Designing an antibody against a Clostridiaceae Spo0E family phosphatase

The target, a Spo0E family aspartyl-phosphate phosphatase: MSKQKELKEQIIELRNKMHIIIESKNDLLDYEVLSISQQLDHLLNEYYDVLSHIKNIKNIKKSSLEKFNR

The starting antibody Fv: VH: EVQLQQSGAELVKPGASVKLSCTSSGFSISKYTMQWVKQRPEEGLEWIGRINVKNGKIKYDPKFQGKATITVDTSSNTAYLQLNSLTSEDTALYYCTRGLYYSPDEKEYWGQGTLVTVSA VL: DIQMTQSPASLSASVGETVTITCRASGNIHNFLSWFQQKQGKSPQLLVYSAFILEDGVPSRFSGSGSGTQYSLKINSLQPEDFGTYYCQHDFVFPYTFGGGTKLEIK

Here is the predicted structure of the unmutated complex.
């Protein structure tokens, strides 16, 4: 399973957990709400980094191919 | 294949009530959250509310409290939206949607919409 | 209630251009932000959720960004099929409000 897919699964799981917590409560200062928000922020940053890294590798391969074909 | 099939267009008089249906296939609504969205012709999208069918909890936008009632019938795999005390402001296209993700392999789905026209 | 302010309200652009649509939330929504495309006469379609994550089947020329109260949808290399109306929506706390929409017209 790719790192990207693993992170996506974890993000969706925490999003669902947050939705359930907010459904029962509407208290944004709740410890559990704050904890999940921090975990989600971390996972989303990591997901963004993985996407940026994949994009950079694609650009390097394209540049290398163009150089080879010259 | 997942589908949300909504009931046909409604032409109703002011002060009446109407009950719209959204029948799902390809999944059981009992495991999901179902939502309703309003769109008037010159306006954008408005969130009406949702029902978490797994636990039965319903949430509405305060603007639709008393106007809208969301129910489900799990045996027929159908969600309903009842609109009460209809006025011209209720003339709109109404969508049902399965909008919350429960796994990365699932998608958001929308019904085709039901047009409600409130006319004297 | 958290309100979503979307801008611009309308936008004209040529095929091949890059456009950016923005949404501002009146409070922190912690990346619980989705972008939808609605073509005339069709149901809305999800493009992006969790501020960054593309729905399966959405072209990679679409990308989401932002955090806290400021979010953007970027469309690179605009195509004829991209015209329509775009909406943001948050799903953090109830009610799950939409932005006012951005009508994208191709020159």
């Amino acid at each position: 399973m790719s790192k990207q897919k693993e992170l996506k699964e974890q993000i969706i799981e925490l999003r669902n957990k947050m939705h359930i917590i907010i459904e029962s409560k509407n208290d944004l200062l709740d410890y559990e709400v704050l904890s999940i928000s921090q975990q989600l922020d971390h996972l989303l940053n990591e997901y963004y980094d993985v996407l940026s890294h994949i994009k950079n590798i694609k650009n390097i391969k394209k540049s290398s191919l163009e150089k080879f074909n010259r | 294949e997942v589908q949300l099939q909504q009931s046909g267009a409604e032409l109703v008089k002011p002060g009446a009530s109407v009950k719209l249906s959204c029948t799902s296939s390809g999944f059981s609504i009992s495991k999901y959250t179902m939502q309703w969205v309003k769109q008037r012709p010159e306006e954008g999208l408005e969130w009406i509310g949702r029902i978490n069918v797994k636990n039965g909890k319903i949430k509405y936008d305060p603007k639709f409290q008393g106007k809208a009632t969301i129910t489900v019938d799990t045996s027929s795999n159908t969600a309903y939206l009842q609109l009460n005390s209809l006025t011209s402001e209720d003339t709109a296209l109404y969508y049902c949607t399965r909008g919350l993700y429960y796994s990365p392999d699932e998608k958001e789905y929308w019904g085709q919409g039901t047009l409600v026209t409130v006319s004297a | 209630d958290i309100q979503m302010t979307q801008s611009p309200a309308s936008l004209s652009a040529s095929v091949g251009e890059t456009v950016t649509i923005t949404c501002r939330a009146s409070g922190n929504i912690h990346n619980f932000l989705s972008w939808f495309q609605q073509k005339q006469g069709k149901s809305p379609q999800l493009l992006v959720y969790s501020a960054f994550i593309l729905e399966d089947g959405v072209p990679s020329r679409f990308s989401g960004s932002g955090s806290g109260t400021q979010y953007s949808l970027k469309i690179n290399s605009l195509q004829p099929e991209d015209f329509g109306t775009y909406y943001c929506q948050h799903d953090f706390v109830f009610p799950y409000t939409f932005g006012g929409g951005t009508k994208l017209e191709i020159k």

The site is largely helical. Target Glu23 faces the second heavy-chain loop, while the light chain covers target Lys8, Arg15, His19 and a hydrophobic stretch including Met18, Leu28, Leu40 and Leu44. Numbering is sequential along each chain. All structures are predicted, and every binding outcome is computed from them rather than measured.

Trial 1. Light-chain phenylalanine 32 to leucine and phenylalanine 52 to leucine make computed binding go up, giving the current lead. Light-chain Leu32 keeps target Arg15, Met18 and Leu40 but releases His19, against which light-chain Asp91 now packs. Light-chain Leu52 still meets target Leu44 and Tyr48. Smaller hydrophobic side chains may fit more comfortably, even though light-chain Ser50 and Asp91 lose their polar links to target Arg15.

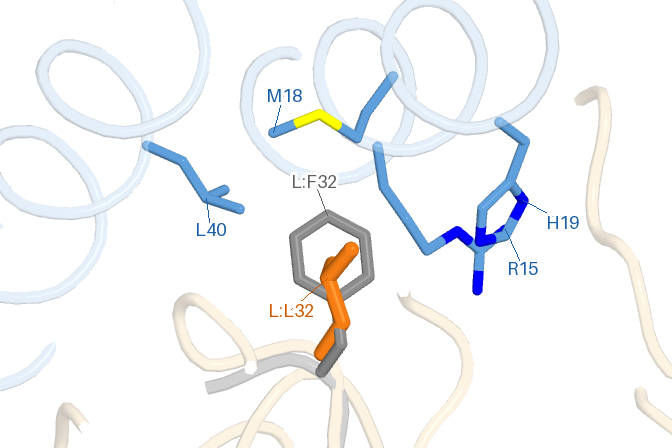
Light-chain phenylalanine 32 (gray, old) to leucine (orange, new), with target Arg15, Met18, His19 and Leu40 (blue). Throughout, dashed lines are the polar contacts of just the one model drawn; some don't hold up in repeat predictions, and the text doesn't count them.

Trial 2. With light-chain histidine 30 to leucine, asparagine 31 to histidine and phenylalanine 92 to leucine, computed binding goes down. Light-chain His31 gains a hydrogen bond to target Asp41, but Leu30 cannot keep the one to target Ser37. Light-chain Leu92 no longer reaches target Met18 or Val33. These losses may outweigh the new bond.

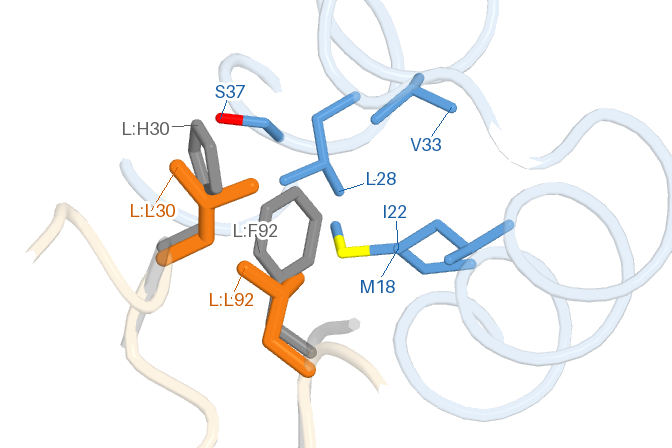
Light-chain phenylalanine 92 and histidine 30 to leucine, with target Met18, Leu28, Val33 and Ser37.

Trial 3. Light-chain isoleucine 53 to valine and aspartate 91 to asparagine send computed binding down. Light-chain Val53 retains its neighbours, but Asn91 keeps only the backbone hydrogen bond to target His19, losing a second bond and packing. A carboxylate may be the better partner for that histidine.

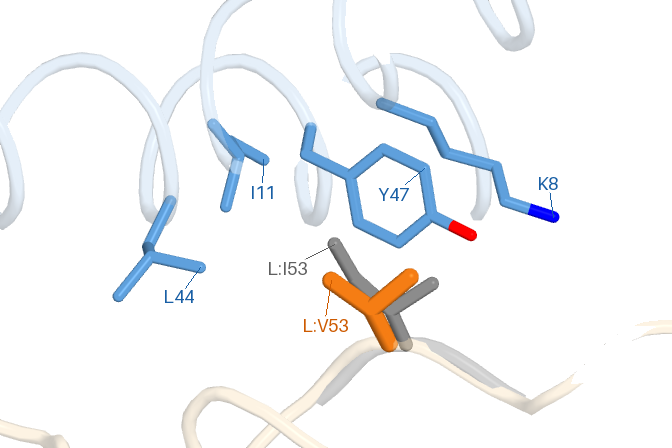
Light-chain isoleucine 53 to valine, with target Lys8, Ile11, Leu44 and Tyr47.

Trial 4. After light-chain tyrosine 49 to phenylalanine, isoleucine 53 to threonine and aspartate 91 to serine, computed binding goes down. The antibody shifts on the target. Light-chain Phe49 and Thr53 have no consistent contacts, giving up target Lys8, Ile11, Ile12 and Tyr47, and light-chain Ser91 holds target His19 only through a backbone bond. Threonine may be too small and polar for this patch.

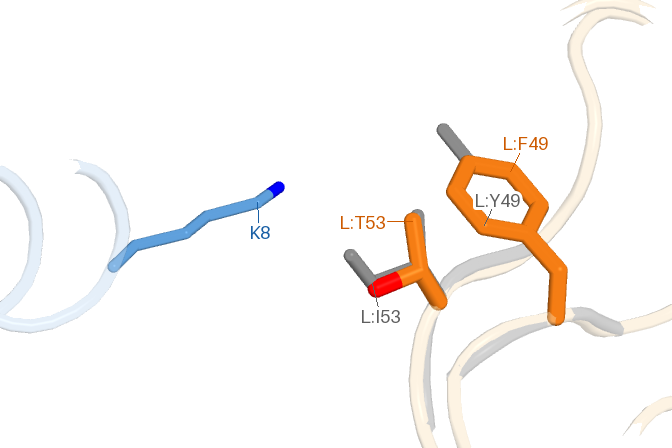
Light-chain isoleucine 53 to threonine and tyrosine 49 to phenylalanine near target Lys8, with the old binder overlaid on the new pose.

Trial 5. Light-chain leucine 52 to threonine and aspartate 56 to leucine drive computed binding far down. No reliable complex is predicted. The old residues supplied packing against target Leu44 and Tyr48 and a salt bridge to target Lys8, respectively; either could be the costly loss.

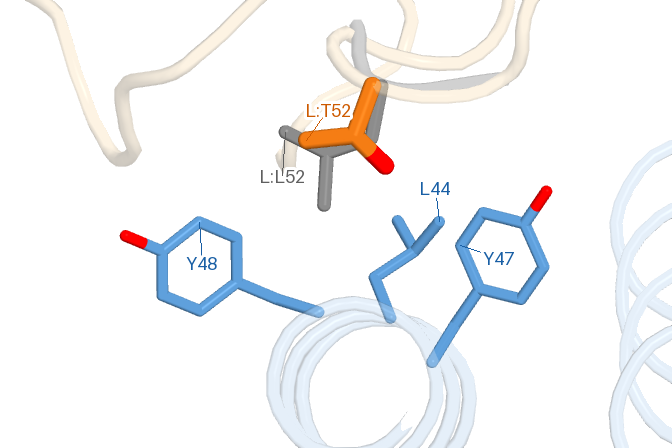
Light-chain leucine 52 to threonine, with target Leu44, Tyr47 and Tyr48.

Trial 6. Heavy-chain asparagine 55 to arginine joins light-chain phenylalanine 92 to methionine, and computed binding goes down. Heavy-chain Arg55 turns a hydrogen bond with target Glu23 into a salt bridge. Light-chain Met92, however, keeps only target Ile22, leaving Met18, Leu28 and Val33. A flexible side chain apparently covers this surface less well than a ring.

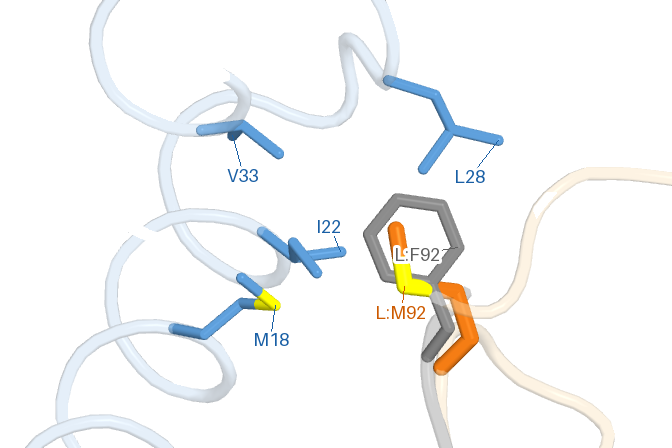
Light-chain phenylalanine 92 to methionine, with target Met18, Ile22, Leu28 and Val33.

Trial 7. With heavy-chain lysine 57 to asparagine, plus light-chain tyrosine 49 to aspartate and isoleucine 53 to leucine, computed binding goes up. All three enter the current lead. Light-chain Asp49, a framework residue, trades packing on target Ile12 for a salt bridge to Arg15. The other two keep their partners, so charge pairing is a plausible but unisolated cause.

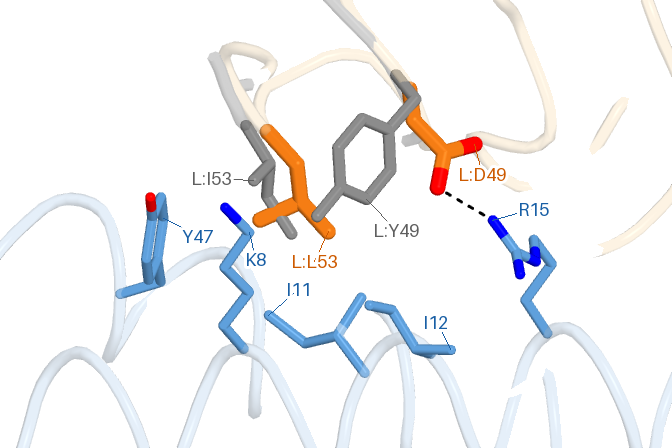
Light-chain isoleucine 53 to leucine and tyrosine 49 to aspartate, with target Ile11, Ile12, Arg15 and Tyr47.

Trial 8. Heavy-chain arginine 50 to aspartate and asparagine 52 to serine, with light-chain leucine 53 to proline, take computed binding sharply down. The predicted placement becomes unreliable. Both heavy-chain residues had bonded to target Glu23, which an aspartate would probably repel. Proline may also distort the light-chain loop that lay against target Ile11 and Tyr47.

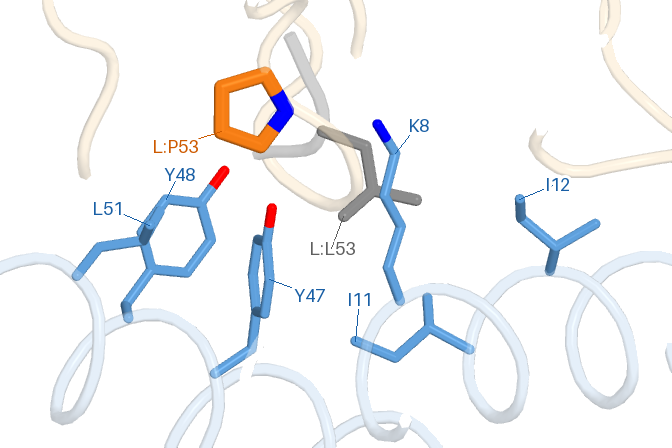
Light-chain leucine 53 to proline, with target Lys8, Ile11, Ile12 and Tyr47.

Trial 9. Heavy-chain lysine 31 to aspartate and asparagine 55 to serine accompany light-chain asparagine 31 to histidine, and computed binding goes up. This becomes the current lead. Heavy-chain position 31 has no lasting contact either way, and heavy-chain Ser55 preserves the bond to target Glu23. Light-chain His31 keeps target Leu44 and adds packing and a hydrogen bond with Asp41. That is the likeliest benefit, although it was insufficient in trial 2.

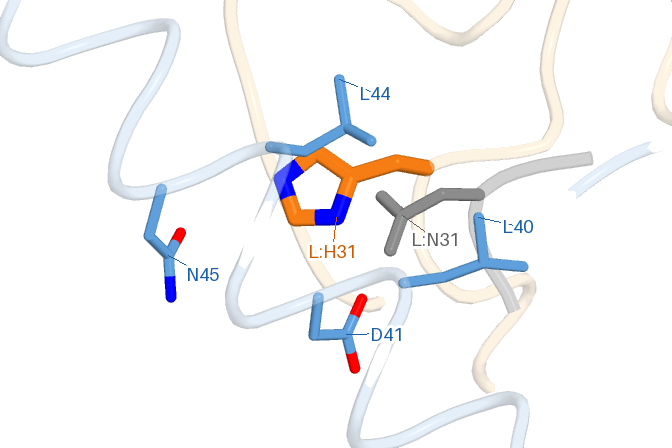
Light-chain asparagine 31 to histidine, with target Leu40, Asp41, Leu44 and Asn45.

Trial 10. Heavy-chain tyrosine 102 to leucine, with light-chain leucine 53 to lysine and aspartate 91 to arginine, sends computed binding far down. No dependable arrangement emerges. The old residues met target Asn16, the Ile11 patch and His19, respectively. Two new positive charges near target Lys8 and Arg15 could be repelled.

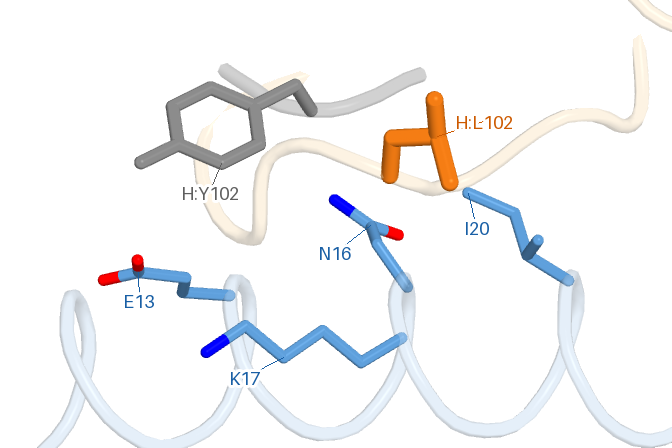
Heavy-chain tyrosine 102 to leucine, overlaid on the earlier pose, with target Glu13, Asn16, Lys17 and Ile20.

Trial 11. On changing light-chain phenylalanine 92 to methionine and phenylalanine 94 to leucine, computed binding goes down steeply. Light-chain Met92 leaves target Met18, Leu28 and Val33 for Ser37. Light-chain Leu94 keeps target Ile22 but loses packing and a backbone bond with Asn26. The rings probably help seat this third light-chain loop.

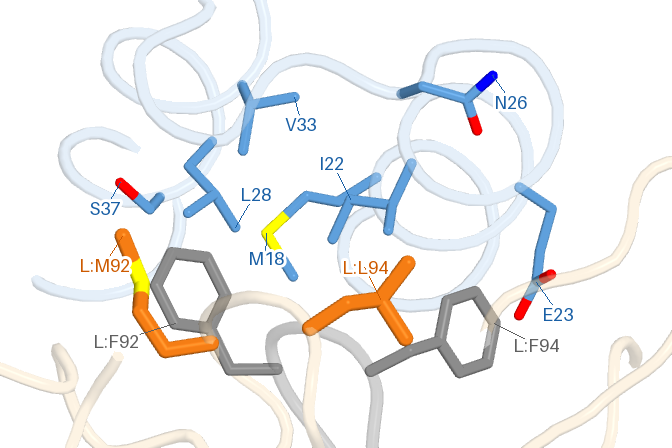
Light-chain phenylalanine 92 to methionine and phenylalanine 94 to leucine, with target Met18, Ile22, Asn26 and Leu28.

Trial 12. Heavy-chain leucine 100 to glutamine, with light-chain aspartate 49 to glutamine and leucine 53 to methionine, leaves computed binding about level, so the current lead stays. Heavy-chain Gln100 moves from target Arg15 to His19. Light-chain Gln49 replaces the salt bridge to target Arg15 with a hydrogen bond, and light-chain Met53 keeps its partners except target Ile12. A neutral polar partner may suffice for that arginine.

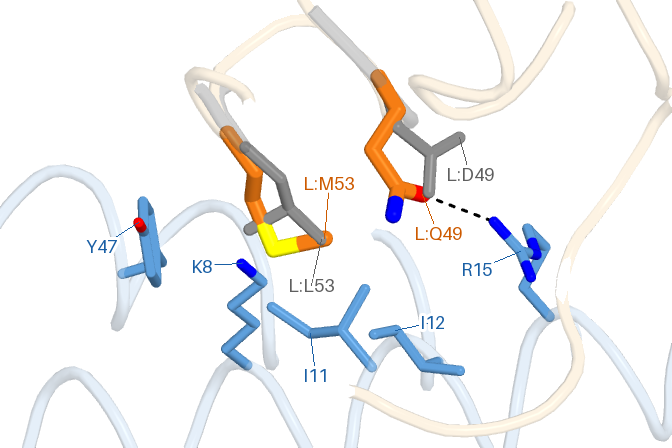
Light-chain leucine 53 to methionine and aspartate 49 to glutamine, with target Ile11, Ile12, Arg15 and Tyr47.

Trial 13. Heavy-chain tyrosine 102 to glycine and light-chain histidine 30 to alanine bring computed binding far down. Light-chain Ala30 only grazes target Ser37 and Leu40, losing histidine's packing and hydrogen bond with target Asp41. Heavy-chain Gly102 keeps the backbone bond to target Asn16, though glycine might loosen its loop.

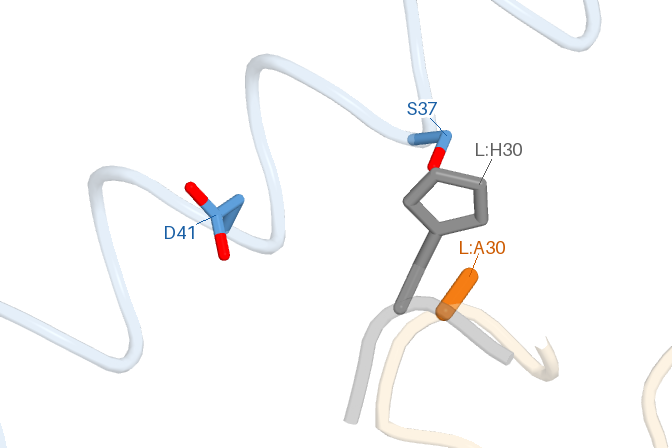
Light-chain histidine 30 to alanine, with target Ser37 and Asp41.

Trial 14. With heavy-chain leucine 100 to valine and light-chain leucine 52 to valine, computed binding goes down. Heavy-chain Val100 exchanges target Arg15 for His19, much as glutamine did, while light-chain Val52 keeps target Leu44, Tyr47 and Tyr48. These contacts explain little, though light-chain His30 also slips from target Asp41 to Ser37.

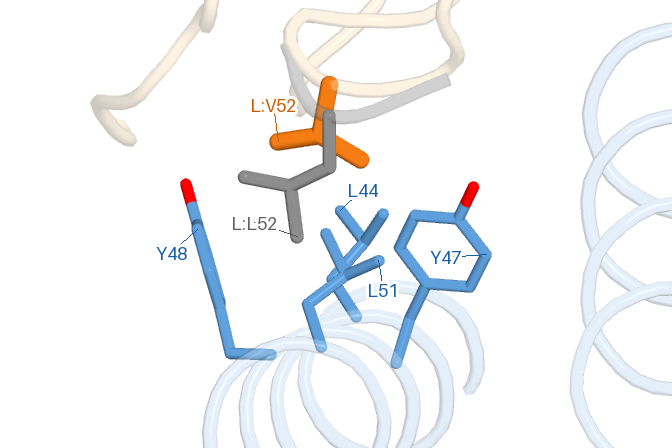
Light-chain leucine 52 to valine, with target Leu44, Tyr47, Tyr48 and Leu51.

Trial 15. Light-chain leucine 32 to methionine, serine 50 to glycine and aspartate 56 to phenylalanine push computed binding down heavily. Light-chain Met32 swaps target Leu40 for Met18 and His19, and light-chain position 50 remains marginal. Light-chain Phe56 loses the salt bridge to target Lys8 and gains nothing, a likely cost. Heavy-chain contacts with target Glu23 also thin out.

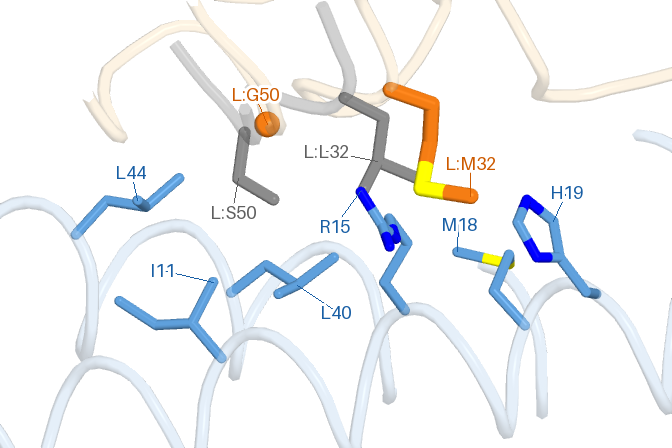
Light-chain leucine 32 to methionine and serine 50 to glycine, with target Arg15, Met18, His19 and Leu40.

Trial 16. After light-chain histidine 30 to phenylalanine and histidine 31 to asparagine, computed binding goes far down. The new residues still touch target Ser37 and Leu44, respectively, but both hydrogen bonds to target Asp41 disappear. Histidine seems suited here because its ring can both pack and donate a hydrogen bond.

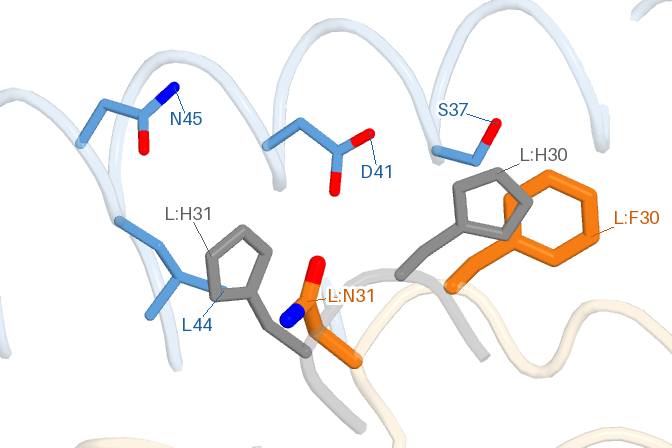
Light-chain histidine 30 to phenylalanine and histidine 31 to asparagine, with target Ser37, Asp41 and Leu44.

Trial 17. Heavy-chain tyrosine 102 to leucine, with light-chain serine 50 to glycine and phenylalanine 92 to tyrosine, makes computed binding go down. Light-chain Tyr92 keeps phenylalanine's packing and adds a hydrogen bond to target Ser37, while the other two positions change little. The contacts do not account for the decline.

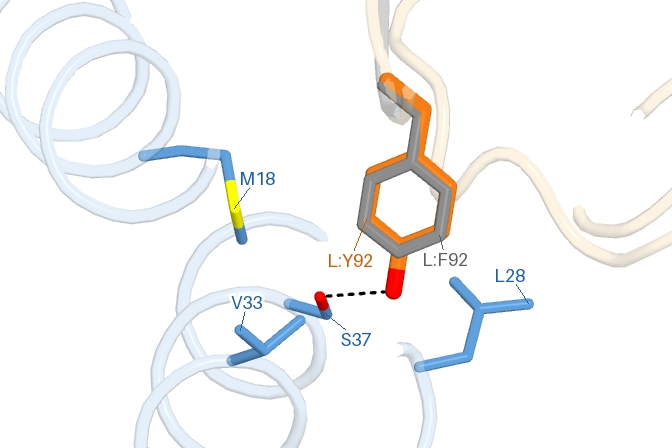
Light-chain phenylalanine 92 to tyrosine, with target Met18, Leu28, Val33 and Ser37.

The best design combines the changes from trials 1, 7 and 9. Its interface is confidently predicted, and its computed binding is far above the starting antibody's.

Final sequence: VH: EVQLQQSGAELVKPGASVKLSCTSSGFSISDYTMQWVKQRPEEGLEWIGRINVKSGNIKYDPKFQGKATITVDTSSNTAYLQLNSLTSEDTALYYCTRGLYYSPDEKEYWGQGTLVTVSA VL: DIQMTQSPASLSASVGETVTITCRASGNIHHLLSWFQQKQGKSPQLLVDSALLLEDGVPSRFSGSGSGTQYSLKINSLQPEDFGTYYCQHDFVFPYTFGGGTKLEIK

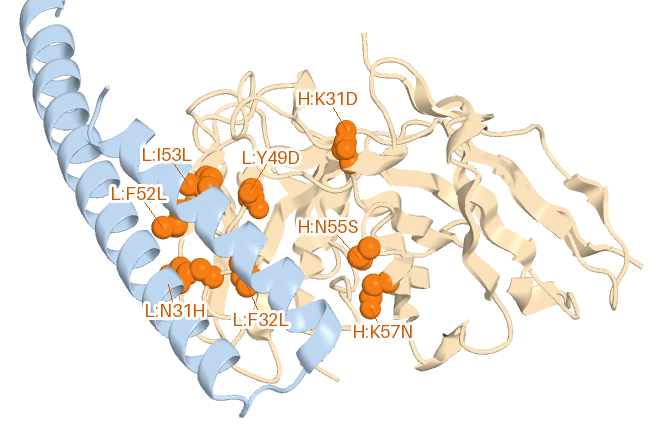
The final complex, with the target pale blue, the binder pale orange and changed side chains as orange spheres.

Because changes always came in groups, preferences at single positions remain inferences. The predictions favor polar partners for the target's charged and polar residues: heavy-chain Arg50, Asn52 and Ser55 around target Glu23, and light-chain His30 and His31 at target Asp41. They also favor light-chain Asp56 opposite target Lys8, Asp91 at target His19, and aspartate or glutamine at light-chain 49 for target Arg15.

For packing, they favor leucine at light-chain 32 and 52, and leucine or methionine at light-chain 53, against the patch running from target Leu40 to Ile11 and Tyr47. Phenylalanines at light-chain 92 and 94 cover target Met18, Ile22, Leu28 and Val33. Heavy-chain Tyr102 appears worth keeping, although its contacts do not show why.

The predictions argue against placing like charges near target Glu23 or Arg15, shortening light-chain 52 or 53, and giving up the light-chain phenylalanine rings or the bonds to target Asp41 and Lys8.